Biochemist: The target is a PepSY domain-containing protein from a Candidatus Woesearchaeota archaeon: MDLKPALKKLESDSSFKEWHSQNNSTYFSYAFKIPQEMGSNDWQIGFYNKQKDRITTFAIVGDNIDIRPEEEIFKKEDMKVNEIQLDKVKMTFDDAISKANEFQEKNYPKDKSIKTIVILQNIPDFGNIWNITLVTEAFNTLNMKIDASNGKVIEHKLSSVFSFKQD

The starting design is a 67-residue minibinder: MEEFLKTLTPEELEVFERALEVFLFGGDVSKLSPKEKRVYRLFERYFIYELDFEELKEEFFKIMRSQ

In silico complex, binder last:
């Protein structure tokens, strides 16, 4: 399912409507999807409460909406959690994946994907981006930040899975 | 990663590796234990919030201590 139909499904859900009426200062701040065959969440959709500095995530599970407990968010100091501006998101979910795969094949040909992690978010200084991470056959992660309006790869980085300093 | 894994108890290592295996290679999330499901969610949050490894470790140990 593409993001816009998923958002419409969420917005029409009675439990979401009731929650949002009581949480009307929250805003859409991330969408998360791992493309998979069966038995997993379709979309996870986050609403940020700026006053509390907390986020509520709605998971689409088959035909149902699952509301997860409110969570603290993790952000670097001085980073703001921005509202996604959907009118500036011109690339679909499929467009973003195709662009990511093209970029991987051209620039990182030995790092074929075994898992794709897709996030839509509005990052300070980058704007609305498709943040796509490929977990590769070589146990690397290839992260690509793709401008959601024009499809340009703004930033890319190859790292080992859970790339951490070792002494 | 390897140094970190060496510091874990057998229970901690089993939970971490099982959740990571399902996260990276797929599998039935419904068959994960409650702690394994929380660690699976932690791996999701790692990408959503772009955590560093120290943040990941801290959150992992919070999960392991919570029960």
């Amino acid at each position: 399912m593409d993001l816009k139909p998923a958002l419409k499904k969420l917005e029409s859900d009675s439990s979401f409507k009731e929650w949002h009426s009581q949480n009307n200062s929250t805003y859409f701040s991330y969408a998360f999807k791992i493309p998979q065959e069966m038995g997993s969440n379709d979309w996870q959709i986050g609403f940020y409460n700026k006053q509390k500095d907390r986020i509520t995530t709605f998971a689409i599970v088959g035909d149902n909406i699952d509301i997860r407990p409110e969570e603290e968010i993790f952000k670097k100091e001085d980073m703001k959690v921005n509202e996604i501006q959907l009118d500036k998101v011109k690339m679909t979910f499929d467009d973003a994946i195709s662009k990511a795969n093209e970029f991987q094949e051209k620039n990182y040909p030995k790092d074929k994907s075994i898992k794709t992690i897709v996030i839509l978010q509005n990052i300070p200084d980058f704007g609305n981006i498709w943040n796509i991470t490929l977990v590769t056959e070589a146990f690397n992660t290839l992260n690509m930040k793709i401008d959601a309006s024009n499809g340009k790869v703004i930033e890319h980085k190859l790292s080992s899975v859970f790339s951490f300093k070792q002494d | 990663m390897e140094e970190f894994l060496k510091t874990l108890t057998p229970e901690e290592l089993e939970v971490f590796e099982r959740a990571l295996e399902v996260f990276l290679f797929g599998g039935d999330v419904s068959k994960l234990s409650p702690k394994e499901k929380r660690v699976y969610r932690l791996f999701e949050r790692y990408f959503i919030y772009e955590l560093d490894f120290e943040e990941l470790k801290e959150e992992f140990f919070k999960i392991m201590r919570s029960q």

Where does it sit?

Structural biologist: Across the target's strands and neighbouring loops. Binder helix 3 covers the target's Y30, F32 and I117, and reaches a polar patch at Q44, R68 and E71. Helix 2 lies alongside, while target loops contribute F74, F162 and F164. All structures and binding outcomes here are predictions, with no experimental measurements behind them. Each mutant is compared with the reference, the best design so far.

Biochemist: Would E3->H/E44->F/F53->L be expected to raise or lower binding?

Structural biologist: Lower it sharply, most likely, and no reliable pose emerges. Binder E44 loses the carboxylate that engages target Q44 and R68, and F53 loses the ring resting on target F164. Either could matter, whereas binder E3 has no steady partner.

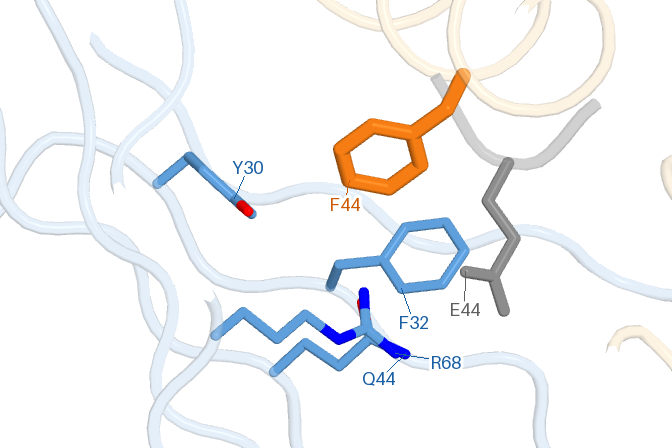
E44->F beside target Y30, F32, Q44 and R68, with the old side chain gray, the new one orange and target residues blue. These views use one predicted model apiece and draw its polar contacts as dashes; the text follows the consensus of the predictions, so the two can differ.

Biochemist: Would L20->Y/F43->W/E44->D bind less well than the reference?

Structural biologist: Yes, far less well in the prediction, with no convincing placement. Binder L20 and F43 both touch target F162, so larger rings may crowd it. Aspartate keeps the charge at 44 but may fall short of target Q44.

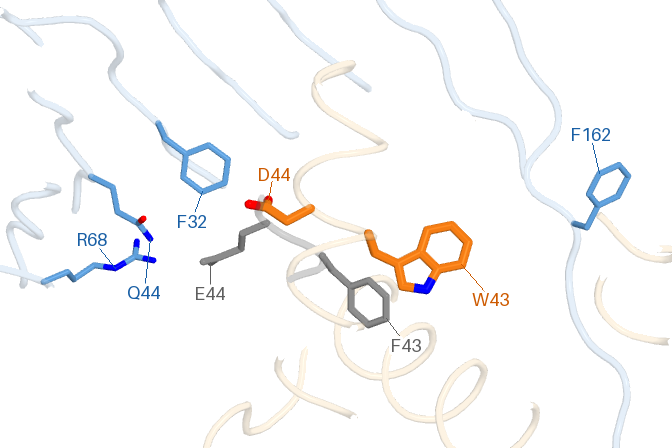
E44->D and F43->W with target F32, Q44, R68 and F162.

Biochemist: Does L24->D/E50->L/E55->M help or hurt?

Structural biologist: It is predicted to hurt. Binder L24 rests on target V135, a greasy surface that aspartate only grazes. The other mutations find new packing but give up salt bridges to target K145 and K76, so the cost may be shared.

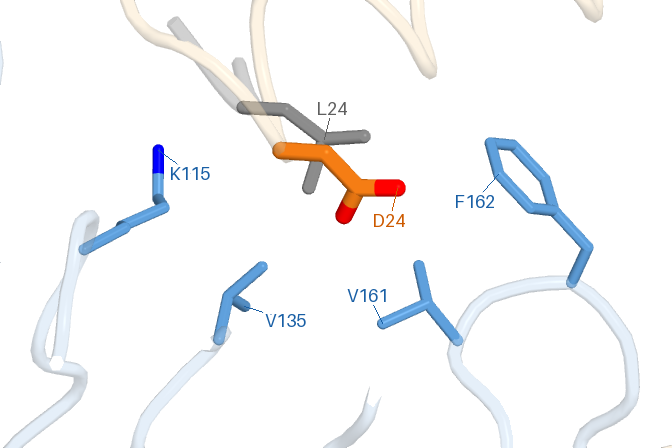
L24->D near target K115, V135, V161 and F162.

Biochemist: Should F25->M/E44->L/I48->T raise or lower binding?

Structural biologist: Lower it, by prediction. Binder residue 25 lets go of target I114 and F139, while L44 keeps target F32 but loses its polar partners. The pose shifts, and the smaller, more polar T48 leaves the target's Y30 and F32 rings for I117 and I119.

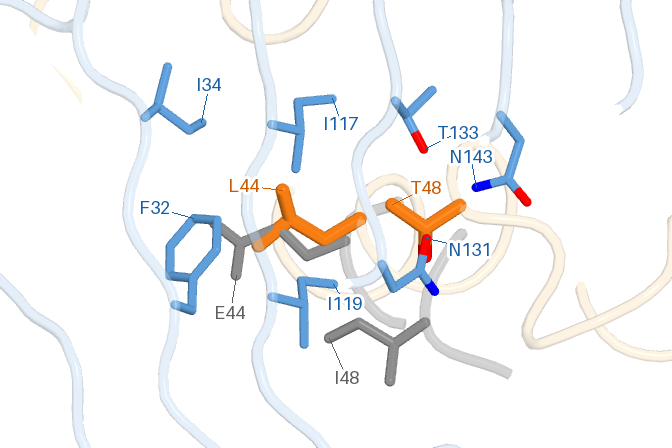
I48->T and E44->L near target F32, I117 and I119, with the old binder overlaid on the new pose.

Biochemist: Would R41->L/Y49->V bind less well?

Structural biologist: Yes, that is the expectation. In binder helix 3, leucine cannot reproduce R41's hydrogen bond to target Q44 or its salt bridge to E71. Valine at 49 keeps target F74 but loses I73, and the binder moves.

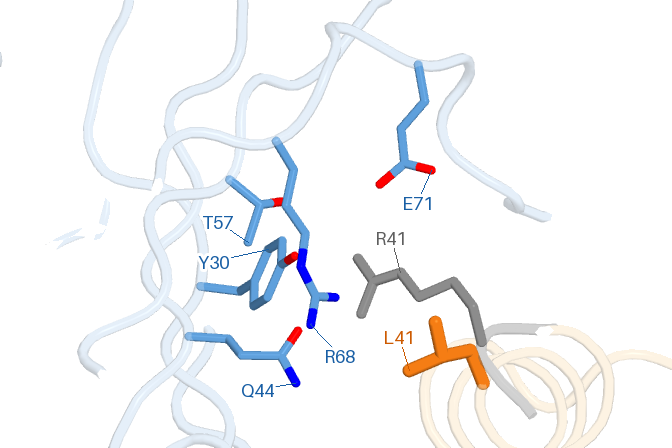
R41->L with target Q44, R68 and E71.

Biochemist: Does R41->K/D52->E help or hurt?

Structural biologist: It hurts predicted binding, although both charges are preserved. Binder E52 still pairs with target K76, but K41 finds no lasting partner. Arginine's broad hydrogen-bonding group may offer something here that charge alone cannot.

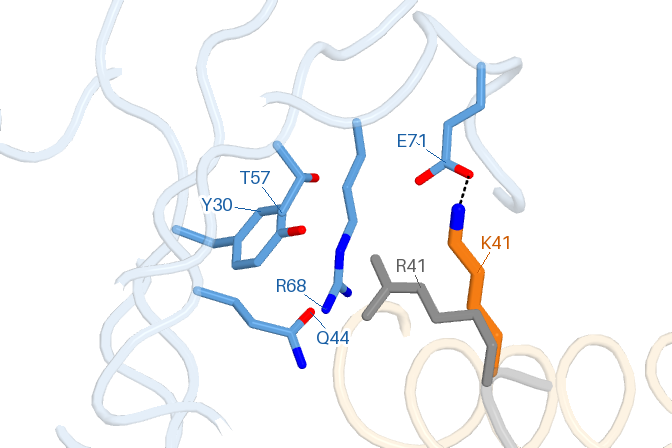
R41->K with target Q44, R68 and E71.

Biochemist: Would E2->Q/E3->K raise or lower binding?

Structural biologist: Neither; computed binding is about unchanged. These helix 1 positions at most brush the target's tail, which probably explains why even a charge reversal is tolerated. The starting design remains the reference.

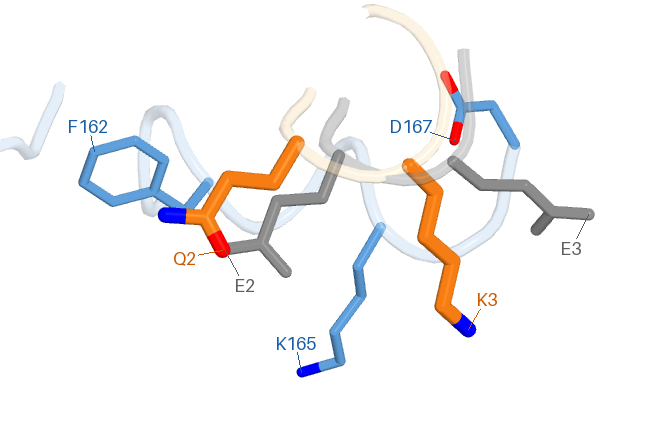
E2->Q and E3->K with target F162, K165 and D167.

Biochemist: Would E3->K/R41->T/D52->W bind less well?

Structural biologist: Yes, less well as modelled. Short threonine loses arginine's links to target Q44 and E71. Tryptophan lies against target K76 but cannot form a salt bridge, and the binder settles differently.

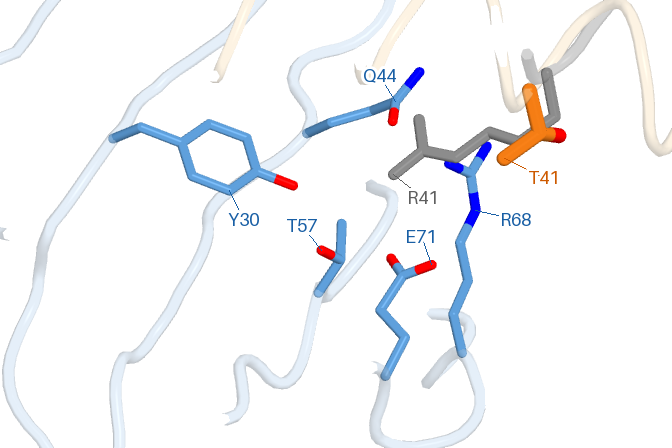
R41->T with target Q44, R68 and E71.

Biochemist: Does F23->L/E50->M/D52->N help or hurt?

Structural biologist: It is predicted to hurt badly, leaving no trustworthy pose. The binder loses a ring that touches target I34, K115 and I117, plus the loop charges paired with target K145 and K76. Their separate effects are unknown.

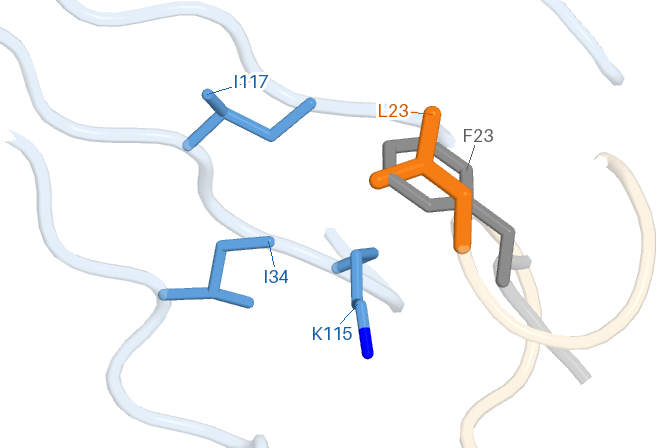
F23->L beside target I34, K115 and I117.

Biochemist: Would you expect R45->F/F61->R to raise or lower binding?

Structural biologist: Raise it, the prediction says, so this becomes the reference. Binder residue 45 trades polar bonds with target E71 and the E72 backbone for a ring against E71 and F74. Nearby, binder L42 gains target F74, and binder Y49 moves onto target K75 and M79. Better packing along this loop is a plausible cause, though binder R61, with no steady contact, could act indirectly.

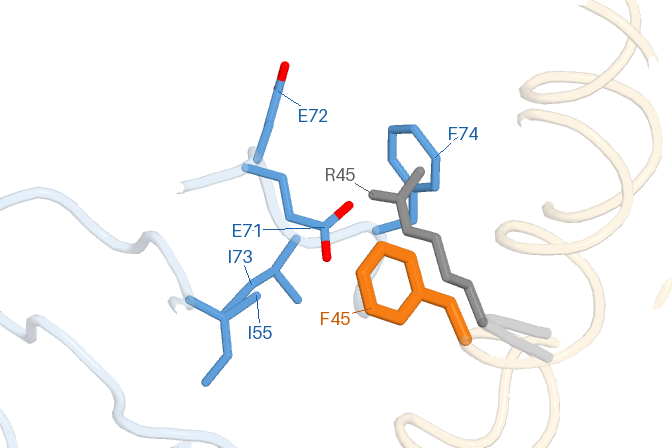
R45->F with target I55, E71, E72, I73 and F74.

Biochemist: Would F25->L/E44->A/L51->W bind less well than this new reference?

Structural biologist: Yes, modelled binding is much weaker. Binder L25 loses target F139, and A44 cannot hydrogen-bond to target Q44. The tryptophan adds contact with target K76, but in the altered pose that apparently does not compensate.

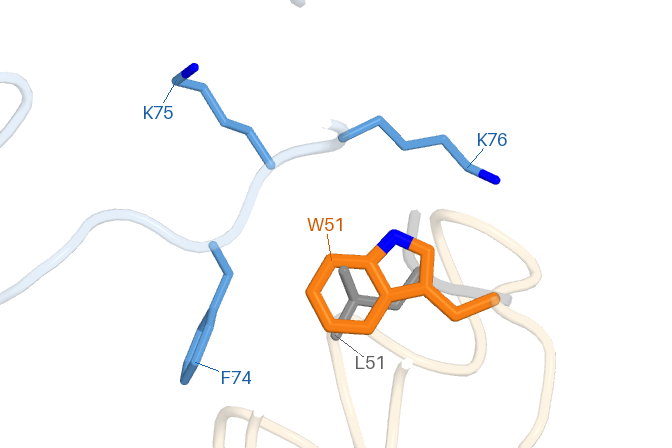
L51->W beside target F74, K75 and K76.

Biochemist: Does I48->L/Y49->N help or hurt?

Structural biologist: It hurts, by prediction. The binder shifts, with L48 leaving target Y30 and reaching toward I117 and N131. Small, polar asparagine touches target N143 in place of I73, K75 and M79, which suggests that tyrosine helps hold that loop.

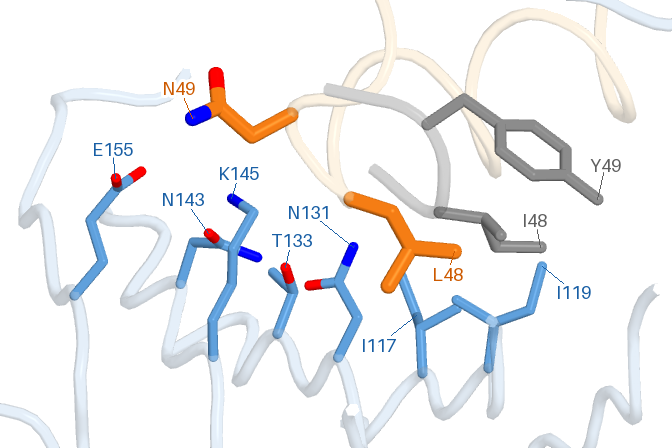
I48->L and Y49->N near target I117, I119, N131 and N143, with the old binder overlaid on the new pose.

Biochemist: Should F23->L/S30->K/E44->K raise or lower binding?

Structural biologist: It is expected to raise it, and all three carry forward. Binder L23 meets target F32 and I34, while K30, in a binder loop, gains a salt bridge to target D66. Lysine at 44 keeps target F32 and Q44 and adds a hydrogen bond to Y30, despite the target's positive R68 nearby. Length and a polar tip may matter more there than the sign of the charge. F23->L also appears in a much poorer mutant, so its own contribution is unclear.

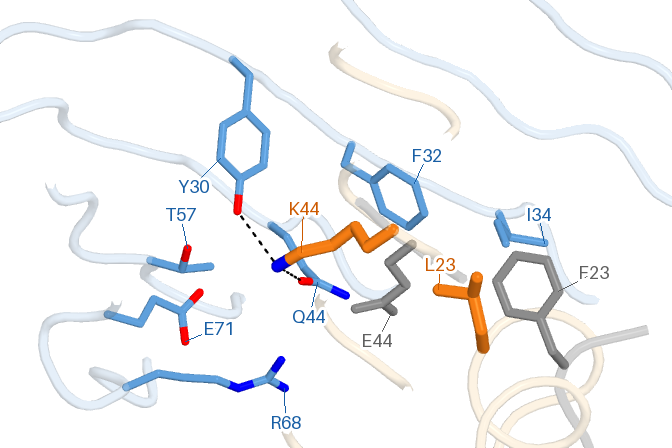
E44->K and F23->L with target Y30, F32, I34, Q44 and R68.

Biochemist: Would F45->K/I48->F bind less well?

Structural biologist: Yes, the predicted drop is large. Lysine at 45 retains target I73 and F74 but loses Y30 and I55, and brings charge to a mostly nonpolar patch. Binder F48 keeps isoleucine's partners, though its bulk may disturb its neighbours: binder K44 loses its bond to target Y30.

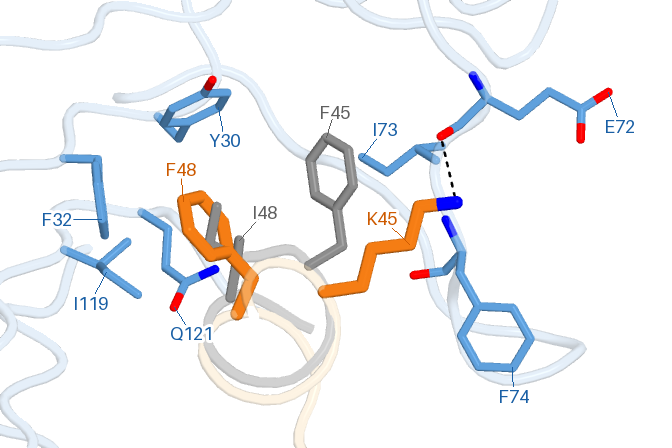
I48->F and F45->K with target Y30, F32, I73, F74 and I119.

Biochemist: Does L13->G/L24->Y/E55->K help or hurt?

Structural biologist: It hurts greatly in the model. Binder Y24 actually adds contacts, including target V135 and V161, but reversing the charge at 55 breaks the salt bridge to target K76. Glycine at 13, off the interface, may also destabilize helix 2.

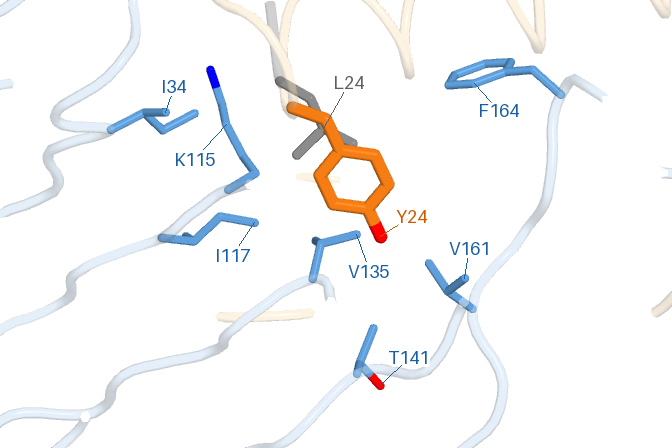
L24->Y among target K115, I117, V135 and V161.

Biochemist: Would E21->D/D52->T raise or lower binding?

Structural biologist: Raise it, as computed, making this the reference. The mutated residues' own contacts don't explain it: binder residue 21 has no steady partner either way, and T52 gives up the salt bridge to target K76. The benefit may be indirect, since binder L24 gains target Q36 and F139, and binder K44 pairs with target E71.

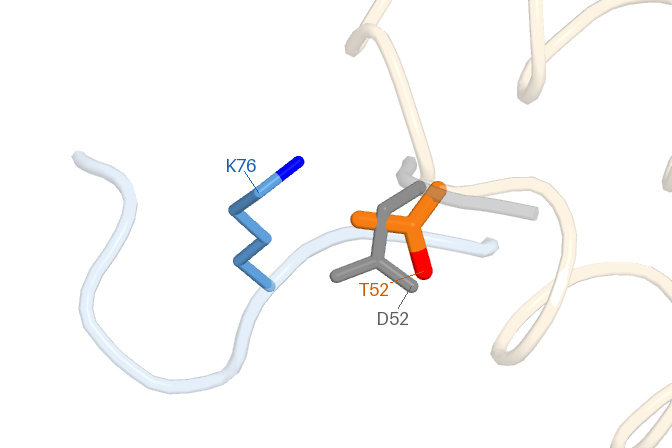
D52->T beside target K76.

Biochemist: Would L23->R/Y46->K bind less well?

Structural biologist: Yes, far less well, by prediction. Binder residue 23 leaves target F32, making a backbone hydrogen bond to K115 instead, and residue 46 loses target F162. Both aromatic surfaces seem to prefer their uncharged partners.

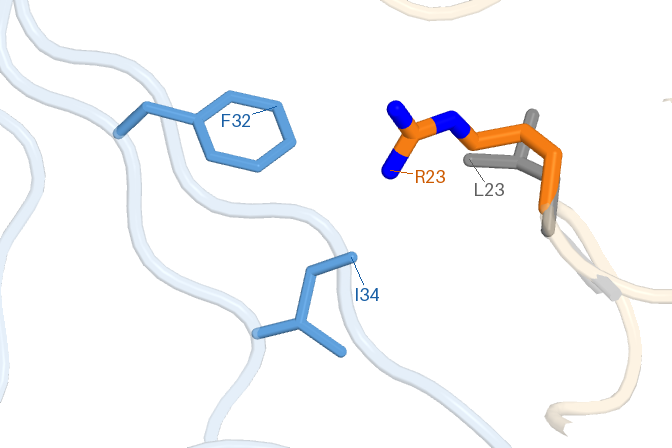
L23->R near target F32 and I34, with the old binder overlaid on the new pose.

Biochemist: Does R38->N/F45->W help or hurt?

Structural biologist: It is expected to hurt considerably. Binder R38's salt bridge to target E72 disappears. Tryptophan keeps phenylalanine's partners and adds a bond to the E72 backbone, yet binder L24 and L25's shared target partner is affected: position 24 and the phenylalanine at 25 both lose F139. The missing charge, the larger ring or both could be responsible.

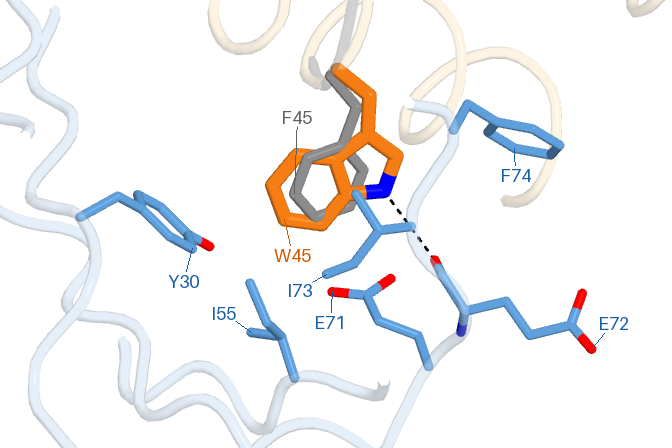
F45->W with target Y30, I55, E71, E72, I73 and F74.

Biochemist: Which design comes out best?

Structural biologist: The one carrying E21->D/F23->L/S30->K/E44->K/R45->F/D52->T/F61->R: MEEFLKTLTPEELEVFERALDVLLFGGDVKKLSPKEKRVYRLFKFYFIYELTFEELKEEFRKIMRSQ

It is predicted to bind far better than the start, with a confidently modelled interface. Its position 25 is the original F25, as in every reference.

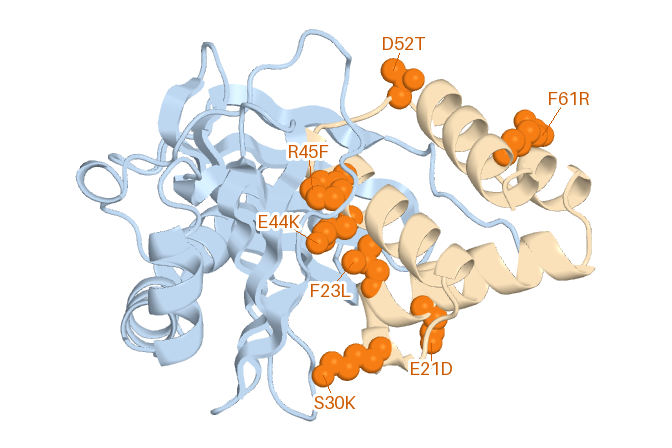
The final complex, with the target pale blue, the binder pale orange and side chains that differ from the start as orange spheres.

Biochemist: So what does this target want from a binder?

Structural biologist: The predictions favor a hydrophobic face on binder helix 3: phenylalanine at 45 against target Y30, I55, I73 and F74, isoleucine at 48 over target F32 and I119, and tyrosine at 49 along the target's I73 to V81 loop. Binder Y46 and F47 cover target F162, while nonpolar L23, L24 and F25 on helix 2 extend the packing to target F32, I117 and F139.

Around that core, they favor long polar side chains: arginine at binder position 41, lysine at 44 reaching target Q44, and binder K30, R38, E50 and E55 opposite target D66, E72, K145 and K76, respectively. The salt bridge from binder position 52 is dispensable.

They disfavor short or nonpolar residues at 44, charges on the hydrophobic face, and extra bulk where packing already exists, since added contacts often accompany weaker predicted binding. Every mutant combines mutations, so these preferences for individual positions remain inferences.